# Nanobody mutations at a Spodoptera galectin surface

The target was a galectin from the moth Spodoptera, a member of a family of sugar-binding proteins. The site combined strands and loops from near its N-terminus with segments from farther along the chain.

Target sequence: MTTVDTPVVPYTGIIPGGMYPGRIIKVKGGISPSANRFSTNFKCGGSDDNAFHFNPRFGDQCIIRNAYIHGSWGTREASGGMPLAVGGMFEIVFHCHHDCFQVSVNGKHFCDFPHRLPYHRITHLMVDGDIMIQQITFEGPKPPLEIAKFVASTAAV

Starting nanobody: QVQLQESGGGLVQAGGSLRLSCAASGITVSKKQMAWYRQTPGKQRERIAIINQLGFLLYVDSVKGRFTISRDDAKNTMYLQMNSLIPEDTAVYYCNLAMVRGLVQVEFWGRGTQVTVSS

All structures and outcomes here were predicted by computation, and none was checked by experiment. Numbering runs sequentially along each chain rather than by an antibody scheme. Every mutation was in the binder, and each variant was built on and compared with the best design so far, called the reference.

At the start, binder Q33, Q53 and Q105 hydrogen-bonded to the target backbone at T6, V9 and V8, respectively. Binder framework residue R47 formed a salt bridge with target D5, while CDR2 gathered around target M132.

## CDR2 and CDR3 across the site

L58N/Q105E greatly weakened predicted binding. Binder L58 had rested against target M132 and Q134, and binder Q105 had bonded to the backbone of target V8. The variant had no reliable pose. Lost nonpolar contact or the replacement of an amide with a charge could have been responsible.

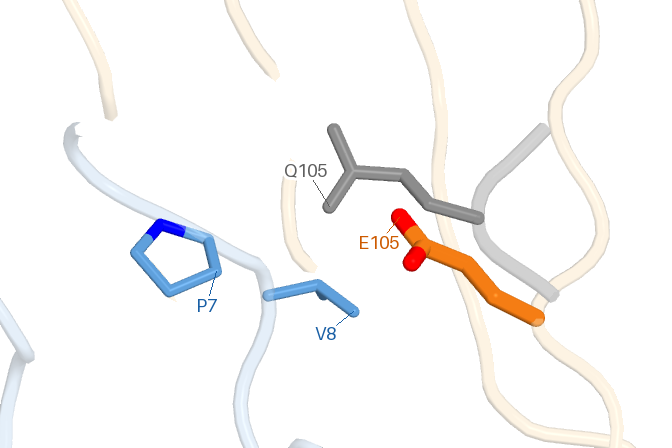
Binder Q105E beside target P7 and V8, with the old side chain gray, the new one orange and target residues blue. The close-ups each come from a single predicted structure, whose polar contacts are dashed; the text follows the consensus of the predictions, so the two can differ.

The binder bearing F56H/V100G was predicted to engage the target far less tightly than the reference. Binder F56 had covered target G30 through P33 and M132, while binder V100 had touched target V8. Both mutations reduced hydrophobic surface, a plausible cost, but the variant could not be placed with confidence.

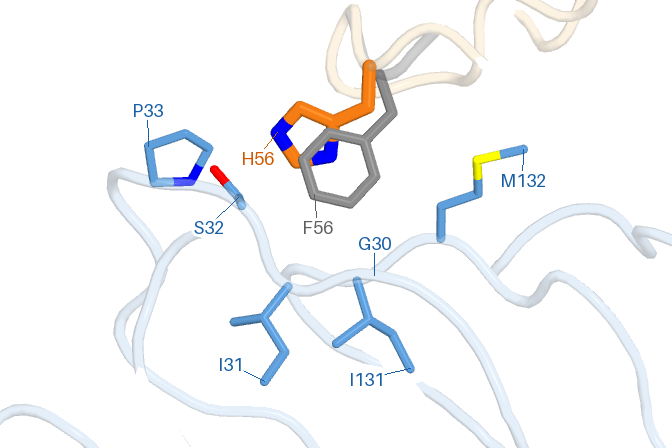
F56H laid onto the earlier pose, with target G30 through P33, I131 and M132.

When N52H/A98I was applied, computed binding went down sharply. Binder N52 had met target M132, and binder A98 had only grazed target V8. Either larger side chain may have crowded its surroundings, though no dependable pose was available to show this.

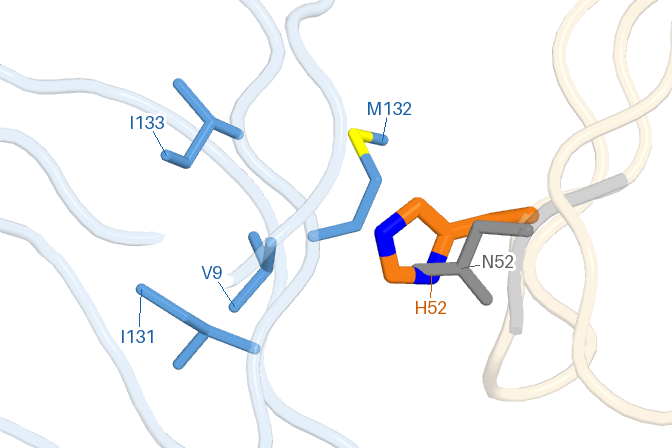
N52H with target V9, I131, M132 and I133.

## CDR2 beside target T6 and D130 to M132

The I50L variant bound more tightly in the model and became the reference. Binder I50 had touched target T6 and M132, whereas leucine touched only T6. Its different branching may have fitted better in this setting, but the contacts did not explain the gain.

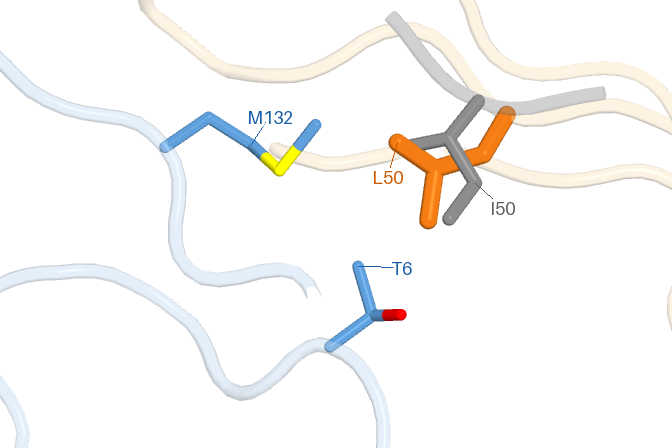
I50L with target T6 and M132.

L54F greatly weakened predicted binding. Like leucine, the phenylalanine lay against target D130 and I131, while elsewhere binder Q105 lost contact with target P7. The larger ring may have shifted how the binder sat, although so small a contact change hardly explained so large a loss.

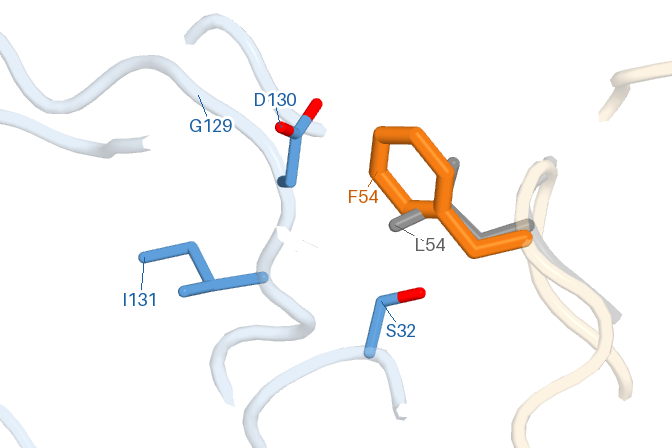
L54F with target S32 and G129 through I131.

With L54W/L58I, the modelled interaction was severely undermined. The two binder leucines had covered target D130, I131 and M132, and their replacements yielded no trustworthy pose. Extra bulk at binder position 54 may again have been awkward in this background, but L58I could also have contributed.

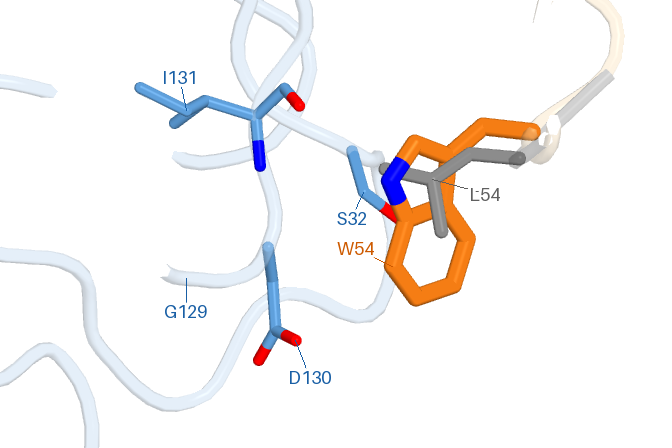
L54W with target S32 and G129 through I131.

For N52L/L54F, the predicted consequence was much stronger binding, and both mutations were carried forward. Binder L52 reached target T6 as well as M132, and binder F54 added target S32 to D130 and I131. Binder F56 traded target S32 for M89, while binder R47 and L58 lost their packing against target T6 and M132, respectively.

This variant differed from the unfavorable L54F variant only by N52L. A nonpolar side chain spanning the target's threonine and methionine therefore seemed to let CDR2 accommodate the ring.

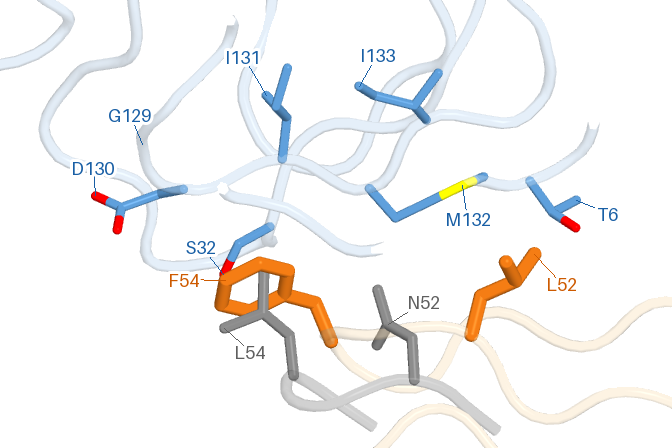
N52L/L54F with target T6, S32 and G129 through I133.

The binder bearing Q53Y/F56L was expected to hold the target far less tightly than the reference. Binder Q53 had both touched target V9 and bonded to its backbone, and binder F56 had covered target G30, I31, M89 and M132. No credible pose emerged. Losing either the amide or the broad ring could have mattered.

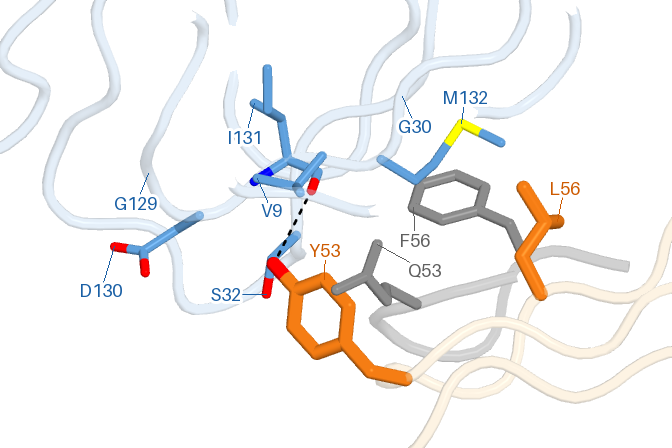
Q53Y/F56L with target V9, G30, S32 and G129 through M132.

When F54N/Q105K was introduced, predicted binding fell steeply. The mutations removed the ring lying on target S32, D130 and I131 and the amide bonded to the backbone of target V8. The new pose was too uncertain to read, and the two effects could not be separated.

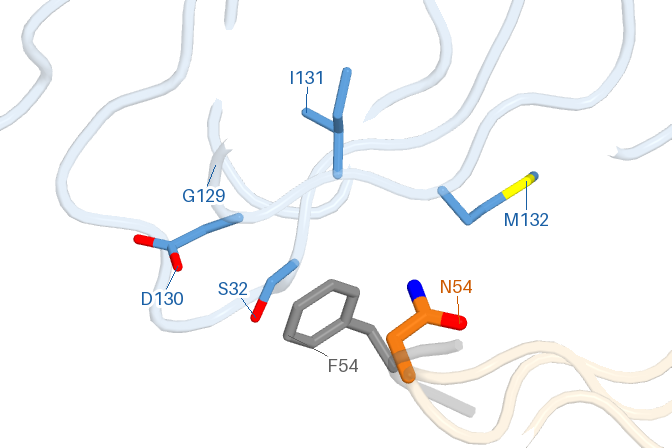
F54N laid onto the earlier pose, with target S32 and G129 through M132.

## The target's N-terminal stretch and the patch around M89

The L50I/A98G variant was computed to bind more tightly and became the reference. Binder position 50 still touched target T6, and position 98 still only brushed target V8. New contacts appeared elsewhere: binder Q53 with target V8, binder L58 with target Q134, and binder Q105 with target P7. Glycine may have let CDR3 settle differently, but neither mutation was tested alone in this background.

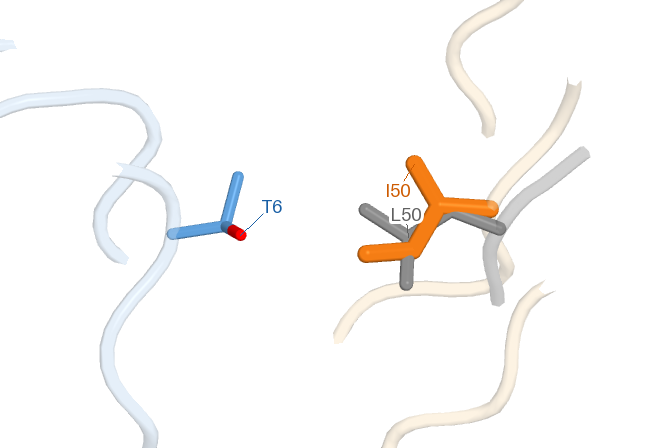
L50I with target T6.

F56S/M99L greatly weakened predicted binding. The binder adopted a different pose, in which S56 hydrogen-bonded to target S32 and S34 instead of covering G30, I31, M89 and M132. Binder M99 had scarcely reached target V8, and leucine there made no lasting contact. The new polar bonds apparently did not make up for what was lost.

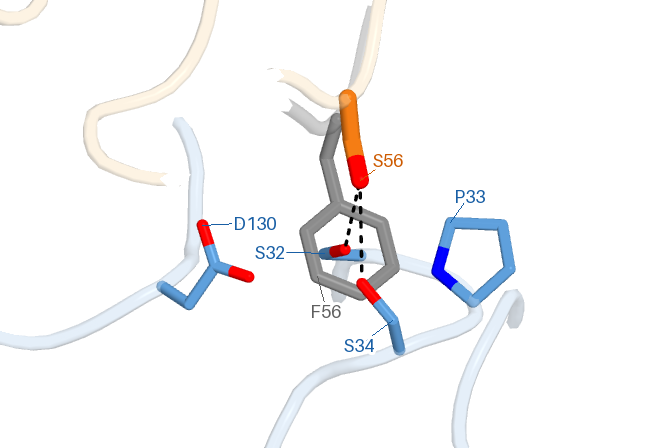
F56S with target S32, P33, S34 and D130, the old binder laid onto the new pose.

With L103V, the modelled interaction was essentially undisturbed, and the reference kept leucine. Both side chains touched target T12, suggesting that this CDR3 contact tolerated a shorter aliphatic group.

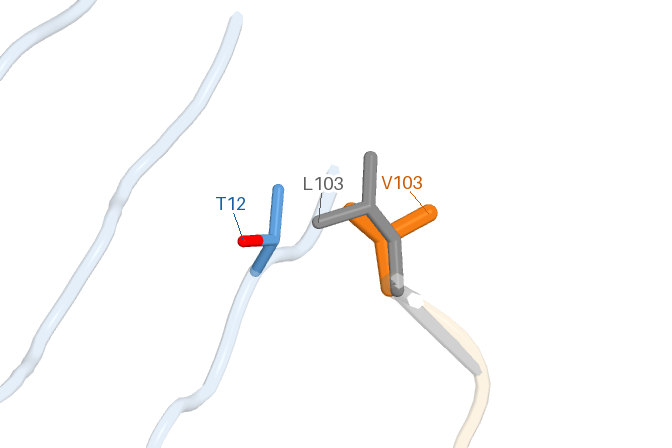
L103V with target T12.

For F56M/V100A, the predicted result was much weaker binding. Binder M56 retained target M89 and M132 but gave up G30 and I31, and binder A100 touched target P10 instead of V8. Binder F54 gained target M132, while binder Q53 and Q105 lost packing against target V9 and P7, respectively. A flexible methionine may have been a poor substitute for a flat ring, though V100A could have shared the cost.

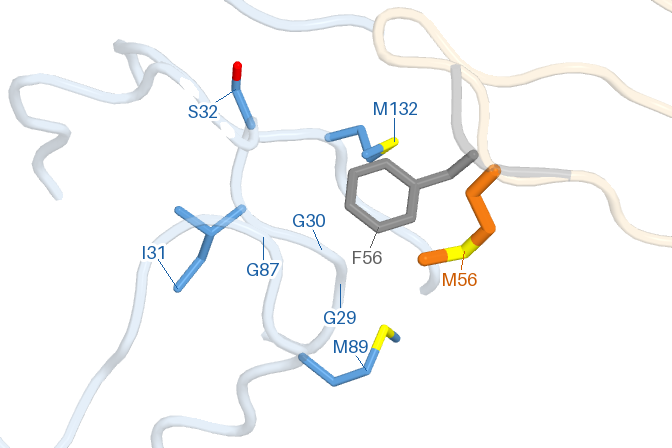
F56M with target G29 through S32, G87, M89 and M132.

## CDR1 and CDR2 from target T6 to D130

The binder bearing Q33R/L52F was predicted to engage less tightly than the reference. Binder R33 kept the backbone bond to target T6 and the contact with V8, and added packing against T6. Binder F52 still met target T6 and M132. However, binder Q53 no longer nestled against target V8 and V9, so the added bulk may have displaced it.

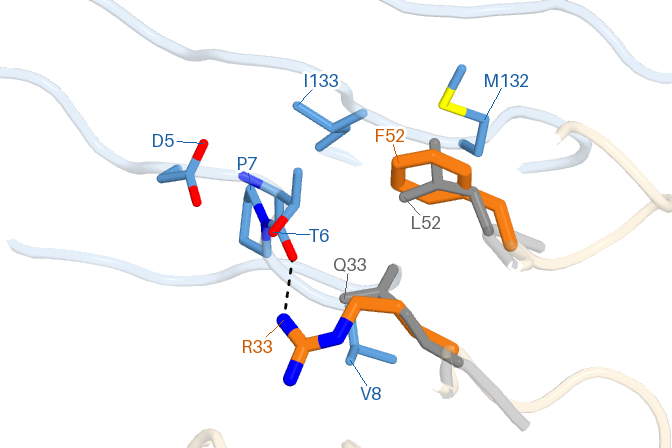
Q33R/L52F with target D5 through V8, M132 and I133.

When L52N was applied, computed binding dropped sharply. Asparagine kept target M132 but lost T6. Binder Q53 lost packing against target V8 and V9, and binder F56 lost target M89, although binder L58 regained target M132. This single reversion supported the inference that leucine helped seat the surrounding loop.

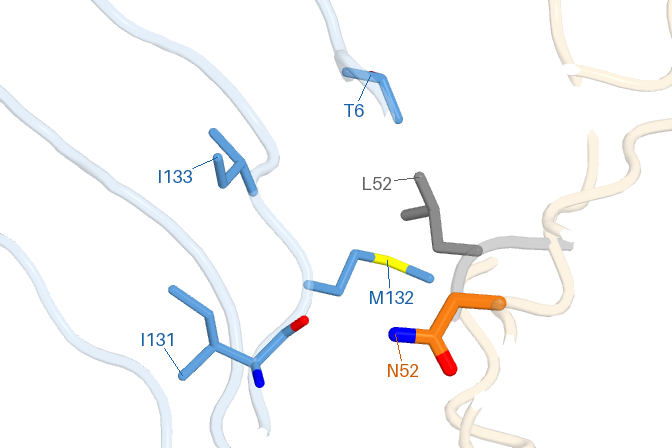
L52N with target T6, I131, M132 and I133.

The F54D variant bound less tightly in the model. The ring's contacts with target S32, D130 and I131 gave way to a hydrogen bond with S32 in a different pose. The new carboxylate lay close to target D130, so charge repulsion probably added to the cost of lost packing.

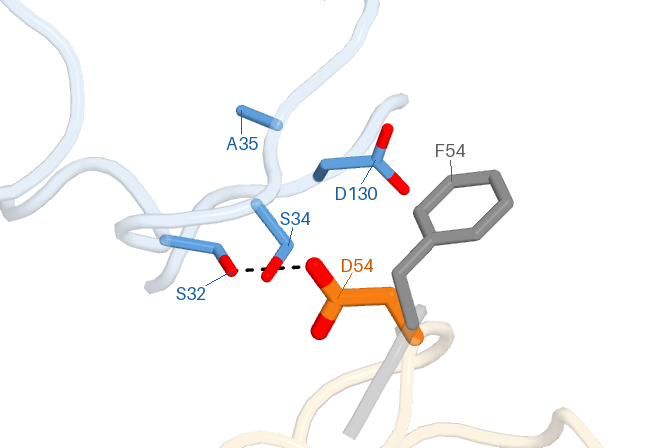
F54D with target S32, S34, A35 and D130, the old binder laid onto the new pose.

## The whole interface

The best design was the reference established by L50I/A98G. With position 50 back to isoleucine, it differed from the start by N52L/L54F/A98G. Its predicted binding was far stronger than the starting nanobody's, and its interface was modelled with confidence.

Final nanobody: QVQLQESGGGLVQAGGSLRLSCAASGITVSKKQMAWYRQTPGKQRERIAIILQFGFLLYVDSVKGRFTISRDDAKNTMYLQMNSLIPEDTAVYYCNLGMVRGLVQVEFWGRGTQVTVSS

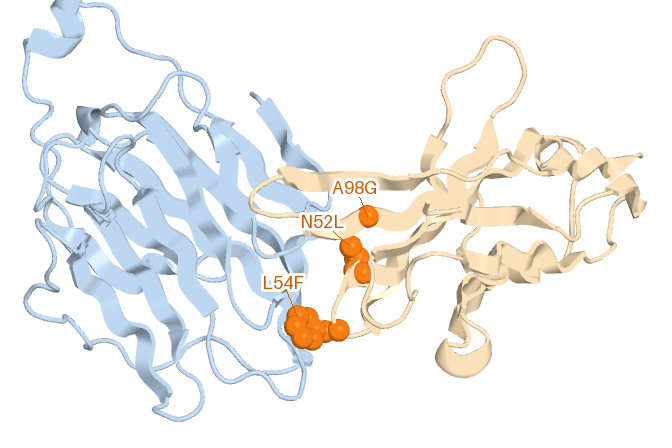
The final complex, with the target pale blue, the binder pale orange and side chains that differ from the start as orange spheres.

The predictions favored a hydrophobic CDR2 face. The clearest case was leucine at binder position 52, spanning target T6 and M132. Phenylalanine at 54 suited target S32, D130 and I131, but was favored only alongside that leucine. Binder F56 covered target G30, I31, M89 and M132, and every variant replacing it fared far worse, although each carried a second mutation.

Around this face, the favored designs retained binder Q33, Q53 and Q105 for bonds to the target backbone, R47 for the salt bridge to target D5, and V100 against target V8, though none was tested alone. Binder positions 50 and 103 accepted more than one aliphatic residue, and glycine at 98 was favored together with I50.

The predictions argued against asparagine at binder position 52 beside F54, and against a negative charge at 54 near target D130. Less certainly, they also disfavored aromatic residues at 52 and the loss of phenylalanine at 56.